The binder covers a patch of a nuclear transport factor 2 family protein from Thermoleophilia that takes in a proline-containing loop, part of a helix, and two strands joined by a turn. This surface mixes nonpolar side chains with exposed backbone and hydroxyl groups, and the binder, a 71-residue miniprotein, meets it mainly with its own strands.

Target sequence: MSQENVEIVRELTKRFEGGDRESWRQVVAKDAIWDTSATTIPQAGVYEGHVGIERFFTDWLGTWENPEVETQDLIDAGDSVIQVFRWKVRGKASGVETEATMFGVYDVREGWVVRFRQYESREQAIEAAGLSE

Starting binder sequence: MIVKFRKIDDDGTTYEIEVDPEDENKPVHGATETDDYLLDEAVFPATGKAQVIFLDKKTKKAKLLFGFKRI

The two are predicted to dock like this:
Amino acid sequence: MSQENVEIVRELTKRFEGGDRESWRQVVAKDAIWDTSATTIPQAGVYEGHVGIERFFTDWLGTWENPEVETQDLIDAGDSVIQVFRWKVRGKASGVETEATMFGVYDVREGWVVRFRQYESREQAIEAAGLSE
Amino acid sequence: MIVKFRKIDDDGTTYEIEVDPEDENKPVHGATETDDYLLDEAVFPATGKAQVIFLDKKTKKAKLLFGFKRI
């Protein structure tokens, strides 16, 4: 059921946001695809498997001082779940803090997260999840 | 050696960053300041990309800017 998928993604986001390097692996398929290539961030790309996902996070976290990710909303899209999330970051040179809203689409199959796609607009995420008709 | 990065917004506003990296394969952290704003920069010379916090000095509000390109 699609509500079960939302709860799976909710659990995954809690594990990521808590910094638990092992427990998120228990929700994400071993061959999952983490696709940030639709964004304009320097780390944009397609990352494969748990190793690829960890590399994405290592590179992104290293850019900032005290970076945080906070999920703002999870939207049921059937076999997919749309995440609205906020990056909270501090610049290493000036200490200036700010935040940006990002959008993600998680694909869930048989209780496993099998793909994540990241977008910089709500409309892109809605379309990717198949809801914008 | 000085390397330059530029972003042009939809309204034509242009932001420019210059850095002098000791090693082009390492990210460079720095700041660019004008009368109107501060840019807090993480610059990746090898990939030609940057991540930037923009601080508007008049309003005191900050935002992330993406889409800088090496020129």

All structures and binding effects here are computed, not measured. Each step makes substitutions in the baseline, the best binder so far.

## Step 1: Q51I

With Q51I, predicted binding improves over the starting design. The binder's Gln51, on strand 5, packs against target Pro42 and Trp64 and hydrogen-bonds to Gln43. Isoleucine gives up that bond, keeps the packing and also reaches target Trp60. A nonpolar side chain probably suits these proline and tryptophan rings better than an amide does. Q51I enters the baseline.

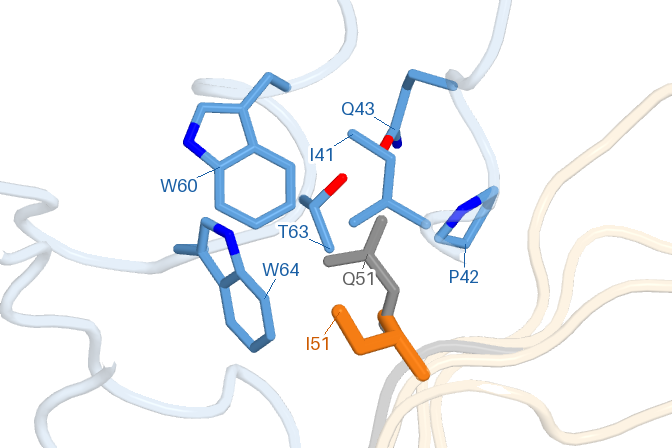
Q51I near target Pro42, Trp60 and Trp64, with the old side chain gray, the new one orange and target residues blue. In every panel, a dashed line is a polar contact in that particular model; the text goes by what most predictions agree on, which may be fewer bonds.

## Step 2: L38Q and D40S

The L38Q/D40S variant is predicted to perform worse than the baseline. On binder strand 4, Asp40 nestles against the target's Gly91–Ser94 turn, bonding to the backbone of Ala93 and Ser94 and to the Ser94 side chain. Serine keeps only the side-chain bond, while position 38 shifts from target Ser94 to Val96. Losing a carboxylate suited to backbone NH groups is the likely cost, though L38Q may contribute. Neither is kept.

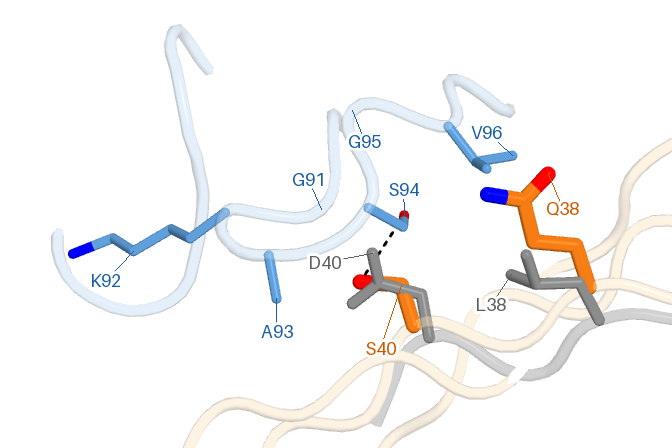
D40S and L38Q beside target Gly91 through Val96.

## Step 3: K49R and F66L

Placed in the baseline, K49R and F66L shift predicted binding favorably. The binder's Arg49 packs on target Pro42, as lysine does, and adds a hydrogen bond to the Ile41 backbone. In the binder's terminal loop, Leu66 keeps target Ile41 and trades Met102 for Glu120. Arginine's hydrogen-bonding reach is a plausible benefit, but the two effects cannot be separated. Both carry forward.

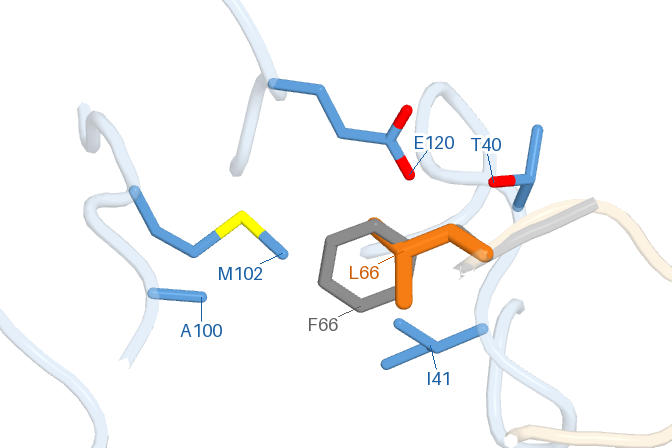
F66L near target Ile41, Met102 and Glu120.

## Step 4: D11E and A62S

D11E and A62S are expected to leave the binder about as potent as the baseline. Binder loop position 11 makes no lasting target contact with either residue. On strand 6, Ser62 retains alanine's backbone bond to target Thr98 and adds bonds to that side chain and the Glu97 backbone. These may merely replace bonds to water. The baseline stays.

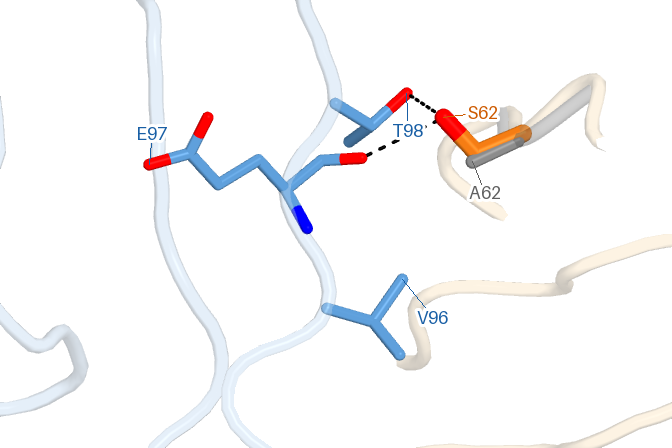
A62S beside target Glu97 and Thr98.

## Step 5: A62T

With A62T alone, predicted binding holds steady. The binder's Thr62 bonds to the target's Glu97 backbone and to Thr98, on which it also packs, but alanine's backbone bond to Thr98 is gone. The exchange appears to be even, and Ala62 remains.

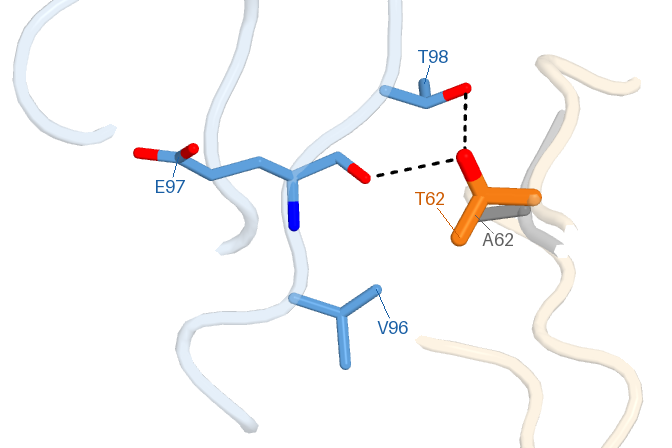
A62T beside target Val96, Glu97 and Thr98.

## Step 6: D40N, L55S and L66I

The D40N/L55S/L66I variant performs far worse than the baseline in the prediction. No reliable bound arrangement emerges, so only the old contacts can guide us. D40N removes the charge facing the target's turn, L55S removes a nonpolar partner for target Val96, and L66I moves a branch point near target Ile41. Any could matter, and all are discarded.

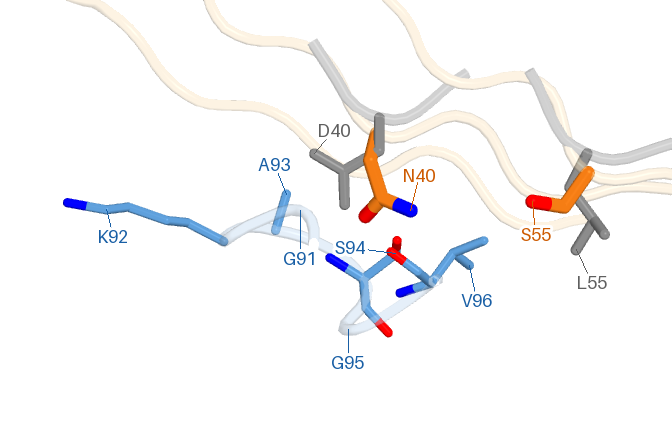
D40N and L55S overlaid on the baseline pose, near target Ala93, Ser94 and Val96.

## Step 7: L38F and A50Y

L38F and A50Y shift predicted binding sharply for the worse, leaving its geometry uncertain. In the baseline, binder Leu38 rests on target Ser94 and binder Ala50 only grazes Pro42. The aromatic rings might crowd the interface or disturb the binder's own sheet, but the contacts do not settle this. The baseline is unchanged.

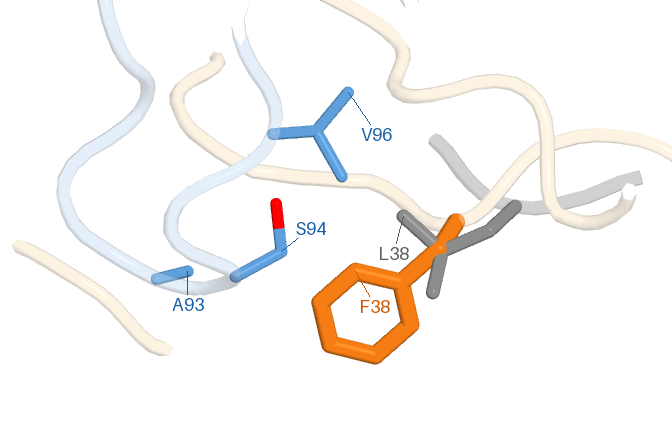
L38F overlaid on the baseline pose, near target Ala93, Ser94 and Val96.

## Step 8: T47F and L66Q

T47F and L66Q are expected to make the binder far less potent, and the complex cannot be modelled with confidence. Binder loop residue Thr47 lies at the fringe of target Pro42, while binder Leu66 packs on Ile41 and Glu120. A polar glutamine may be a poor partner for Ile41, although the added ring could also be responsible. Both are dropped.

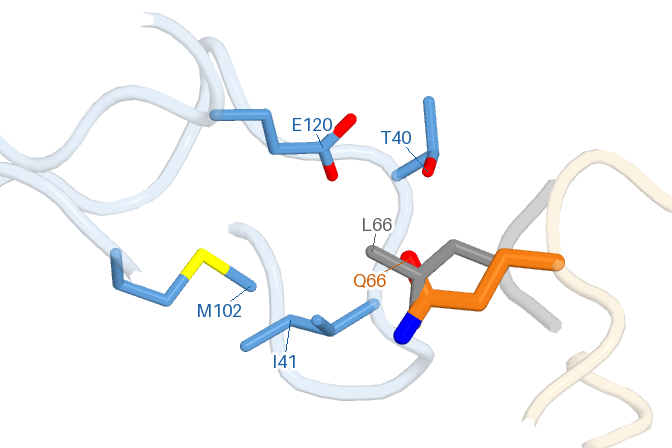
L66Q overlaid on the baseline pose, near target Thr40, Ile41 and Glu120.

## Step 9: G30D and I53E

With G30D and I53E, predicted binding deteriorates severely, with no dependable docking. The binder's Ile53, on strand 5, normally sits among target Trp64, Arg90, Val96 and Thr98. Burying a carboxylate in this largely nonpolar setting would be costly. G30D adds another charge, near target Ala93, and may share the blame. Neither is retained.

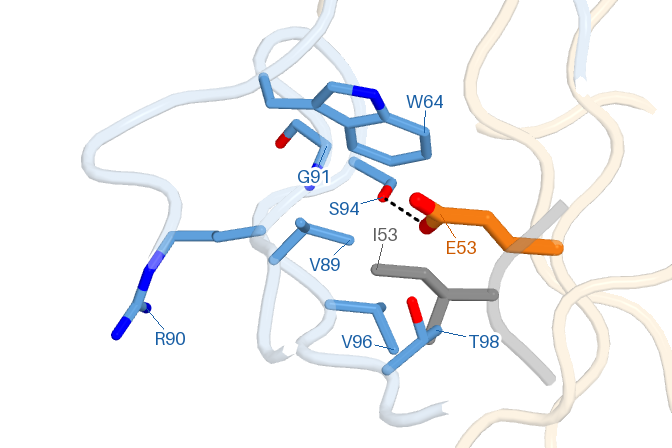
I53E among target Trp64, Arg90, Val96 and Thr98.

## Step 10: R49G and L64F

The R49G/L64F variant is computed to perform far worse than the baseline and finds no convincing placement. Glycine removes the binder side chain that engages target Ile41 and Pro42, and may loosen strand 5. Phenylalanine may also overfill the space binder Leu64 occupies against target Trp64, Thr98 and Ala100. The baseline stands.

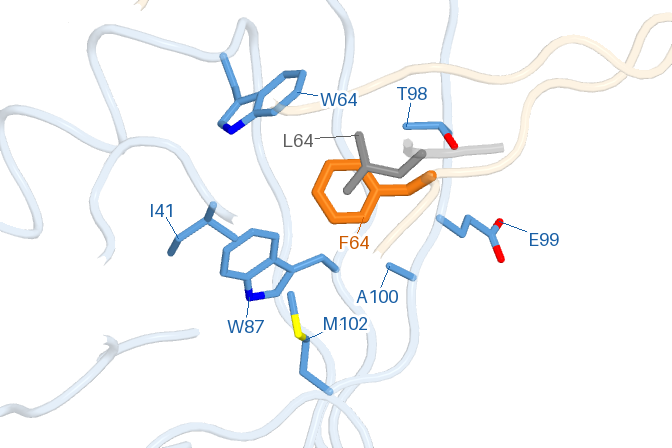
L64F near target Trp64, Thr98 and Ala100.

## Step 11: H29F, F44Y and T47L

Together, H29F, F44Y and T47L shift predicted binding favorably. The binder's Phe29 packs on target Thr63 and Lys92 just as histidine does, and Leu47 still only brushes Pro42. The clearest change is at binder Tyr44, whose ring stays on target Pro42 while it gains hydrogen bonds to Gln43 and Thr63. Its hydroxyl is a plausible, though unisolated, source of the gain. All three join the baseline.

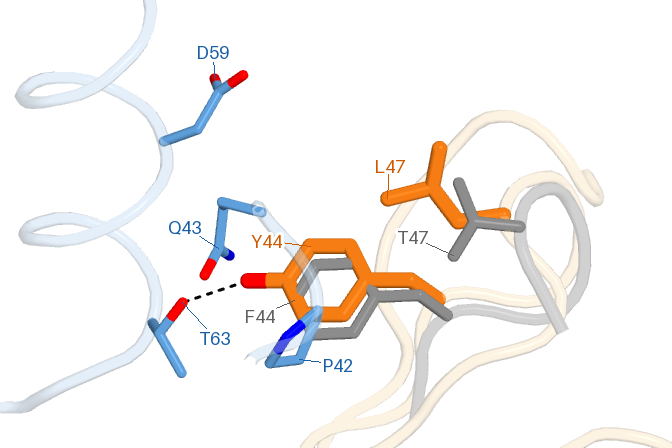
F44Y and T47L near target Pro42, Gln43 and Thr63.

## Step 12: F29E, L66R and G67S

F29E, L66R and G67S are predicted to make the binder much less potent, with no trustworthy complex. Charges replace the binder's nonpolar groups at target Thr63 and Lys92 and at Glu120. Although each faces an opposite charge, proximity does not guarantee a useful salt bridge. Serine might also disturb binder Gly67's backbone bond with target Thr40. None is kept.

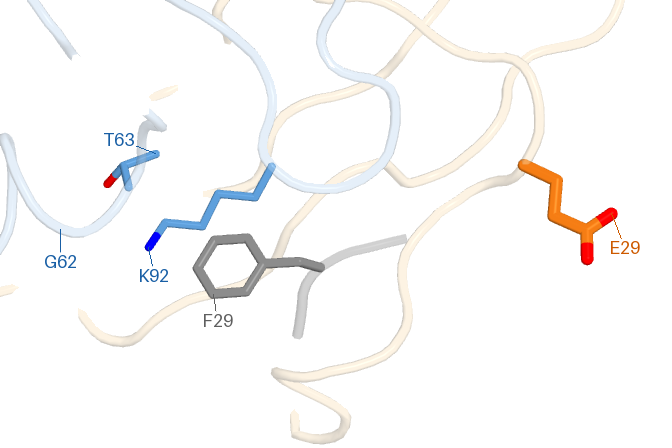
F29E overlaid on the baseline pose, near target Thr63 and Lys92.

## Step 13: F29Y, D40A and A62F

With F29Y, D40A and A62F, predicted binding falls steeply and the binder's position becomes uncertain. Alanine cannot make binder Asp40's side-chain bonds to the target's turn. The other substitutions add a hydroxyl near target Thr63 and a large ring near Thr98, so several causes are possible. The baseline remains.

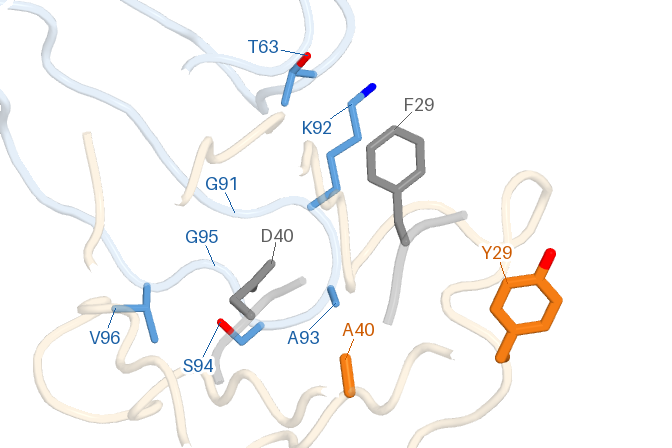
D40A and F29Y overlaid on the baseline pose, near target Thr63 and Gly91 through Ser94.

## Step 14: A62T

In the updated baseline, A62T is predicted to perform on par with alanine. Binder Thr62 again engages the target's Glu97 backbone and Thr98 in place of alanine's backbone bond, and binder Gly67 loses its bond with target Thr40. A small hydroxyl-bearing residue seems tolerated without net benefit, so Ala62 stays.

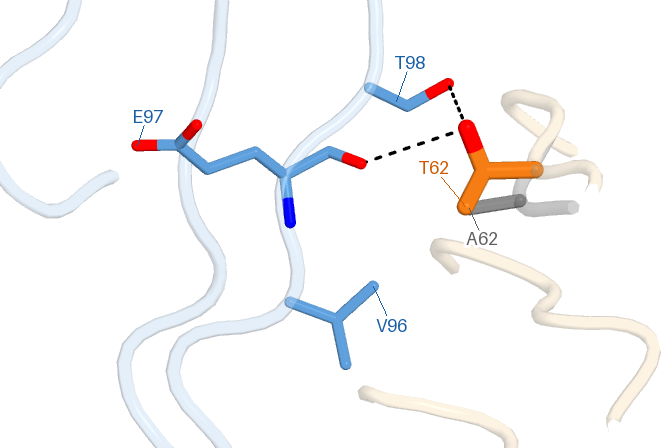
A62T next to target Glu97 and Thr98.

## Step 15: G30N, Y44F and I51W

G30N, Y44F and I51W shift predicted binding unfavorably. Binder Trp51 spreads onto target Ile41, Gln43, Thr63 and Trp87, while Asn30 remains peripheral. However, binder Phe44 lacks tyrosine's hydrogen bonds, and binder Asp40 and Arg49 lose bonds to the target backbone at Ala93 and Ala44. The bulky indole may be displacing its neighbors, a reminder that wider contact need not mean better fit. The variant is set aside.

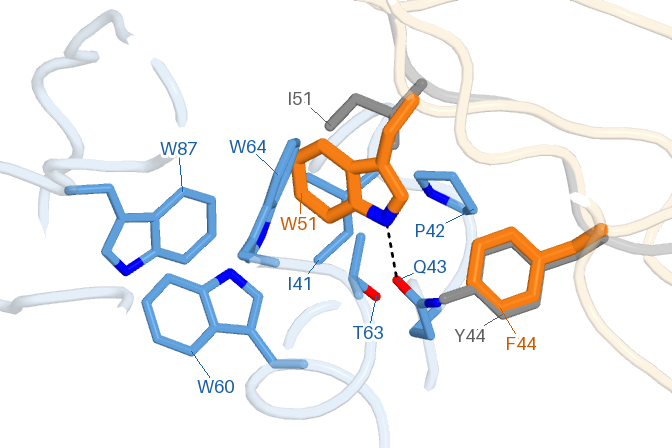
I51W and Y44F near target Pro42, Gln43, Trp60, Thr63 and Trp64.

## Step 16: L38M, A50W and I53R

L38M, A50W and I53R are expected to reduce potency greatly, and no credible binding mode appears. As in step 9, a charge replaces binder Ile53 against target Trp64, Val96 and Thr98. As in step 7, binder position 50 receives a large ring and Leu38 is replaced. Either pattern could explain the result, and the baseline is kept.

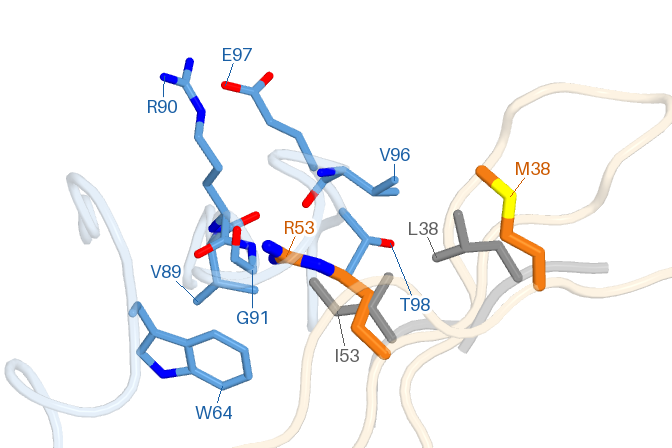
I53R and L38M overlaid on the baseline pose, near target Trp64, Val96 and Thr98.

## Step 17: F54Y

With F54Y, predicted binding is essentially unchanged. Side chains alternate faces along a strand, and although binder positions 53 and 55 touch the target, neither ring at 54 does so consistently. The hydroxyl apparently has nothing to add, and Phe54 stays.

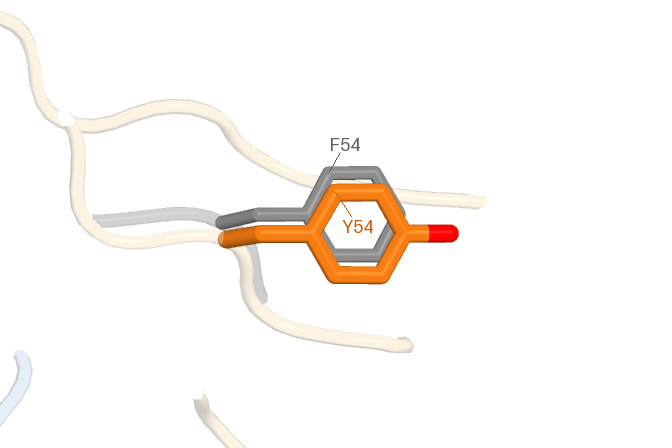
F54Y, with no target residue close enough to be drawn.

## Step 18: V19A, A31K and I51A

The V19A/A31K/I51A variant is predicted to outperform the baseline. Binder position 19 stays clear of the target, while Lys31, on strand 3, packs on target Ala93, which alanine hardly reaches. Binder Ala51 loses target Trp60 but keeps Pro42 and Trp64. Meanwhile, binder Tyr44 gains packing on target Thr63 and Leu66 on Thr40 and Ile41, though Leu64 loses Thr98. A smaller residue at 51 may let the surfaces settle together, but no substitution can be credited alone. All three carry forward.

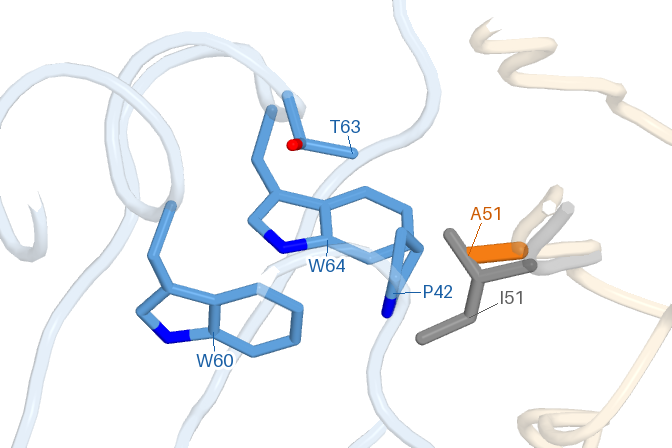
I51A near target Pro42, Trp60 and Trp64.

## Step 19: F29Y and A62K

F29Y and A62K shift predicted binding strongly downward, leaving no well-defined complex. A long lysine might disrupt binder position 62's backbone pairing with target Thr98. Yet F29Y, beside target Thr63 and Lys92, also appears in step 13, so its hydroxyl is an equally open suspect. Neither is adopted.

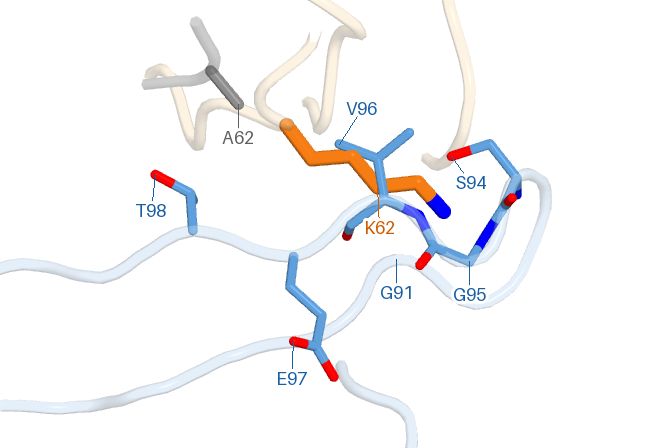
A62K overlaid on the baseline pose, near target Val96, Glu97 and Thr98.

## The resulting binder

The best design comes from step 18 and differs from the start by V19A, H29F, A31K, F44Y, T47L, K49R, Q51A and F66L. It is predicted to bind far better than the starting binder, with a confidently modelled interface.

Final binder sequence: MIVKFRKIDDDGTTYEIEADPEDENKPVFGKTETDDYLLDEAVYPALGRAAVIFLDKKTKKAKLLLGFKRI

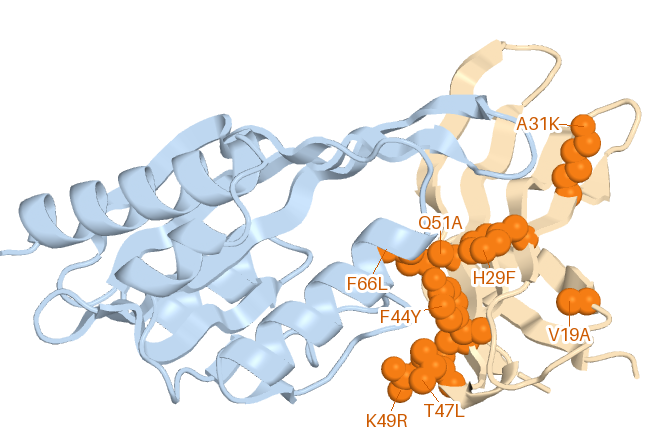
The final complex, with the target pale blue, the binder pale orange and side chains that differ from the start as orange spheres.

The predictions favor a nonpolar center: binder Ile53 and Leu64 against target Trp64, Leu55 against Val96, and a compact residue, alanine or isoleucine, at binder position 51 by target Pro42 and Trp64. Around it they favor well-placed hydrogen bonds: binder Asp40 to the target's Ala93–Ser94 turn, Tyr44 to Gln43 and Thr63, and Arg49 to the backbone around Pro42. At the edges, the preferred binder has Phe29 on target Thr63 and Lys92, Lys31 on Ala93, Leu38 on Ser94 and Leu66 on Thr40 and Ile41, with small residues at 62 and 67 bonding through their backbones to target Thr98 and Thr40.

The predictions argue against replacing binder Asp40, putting a charge at 53, making 66 polar, or adding bulk at 50, 51, 62 or 64. These cautions come from combined substitutions, so each is provisional. Overall, the modelled target favors close nonpolar packing that leaves the surrounding hydrogen bonds intact.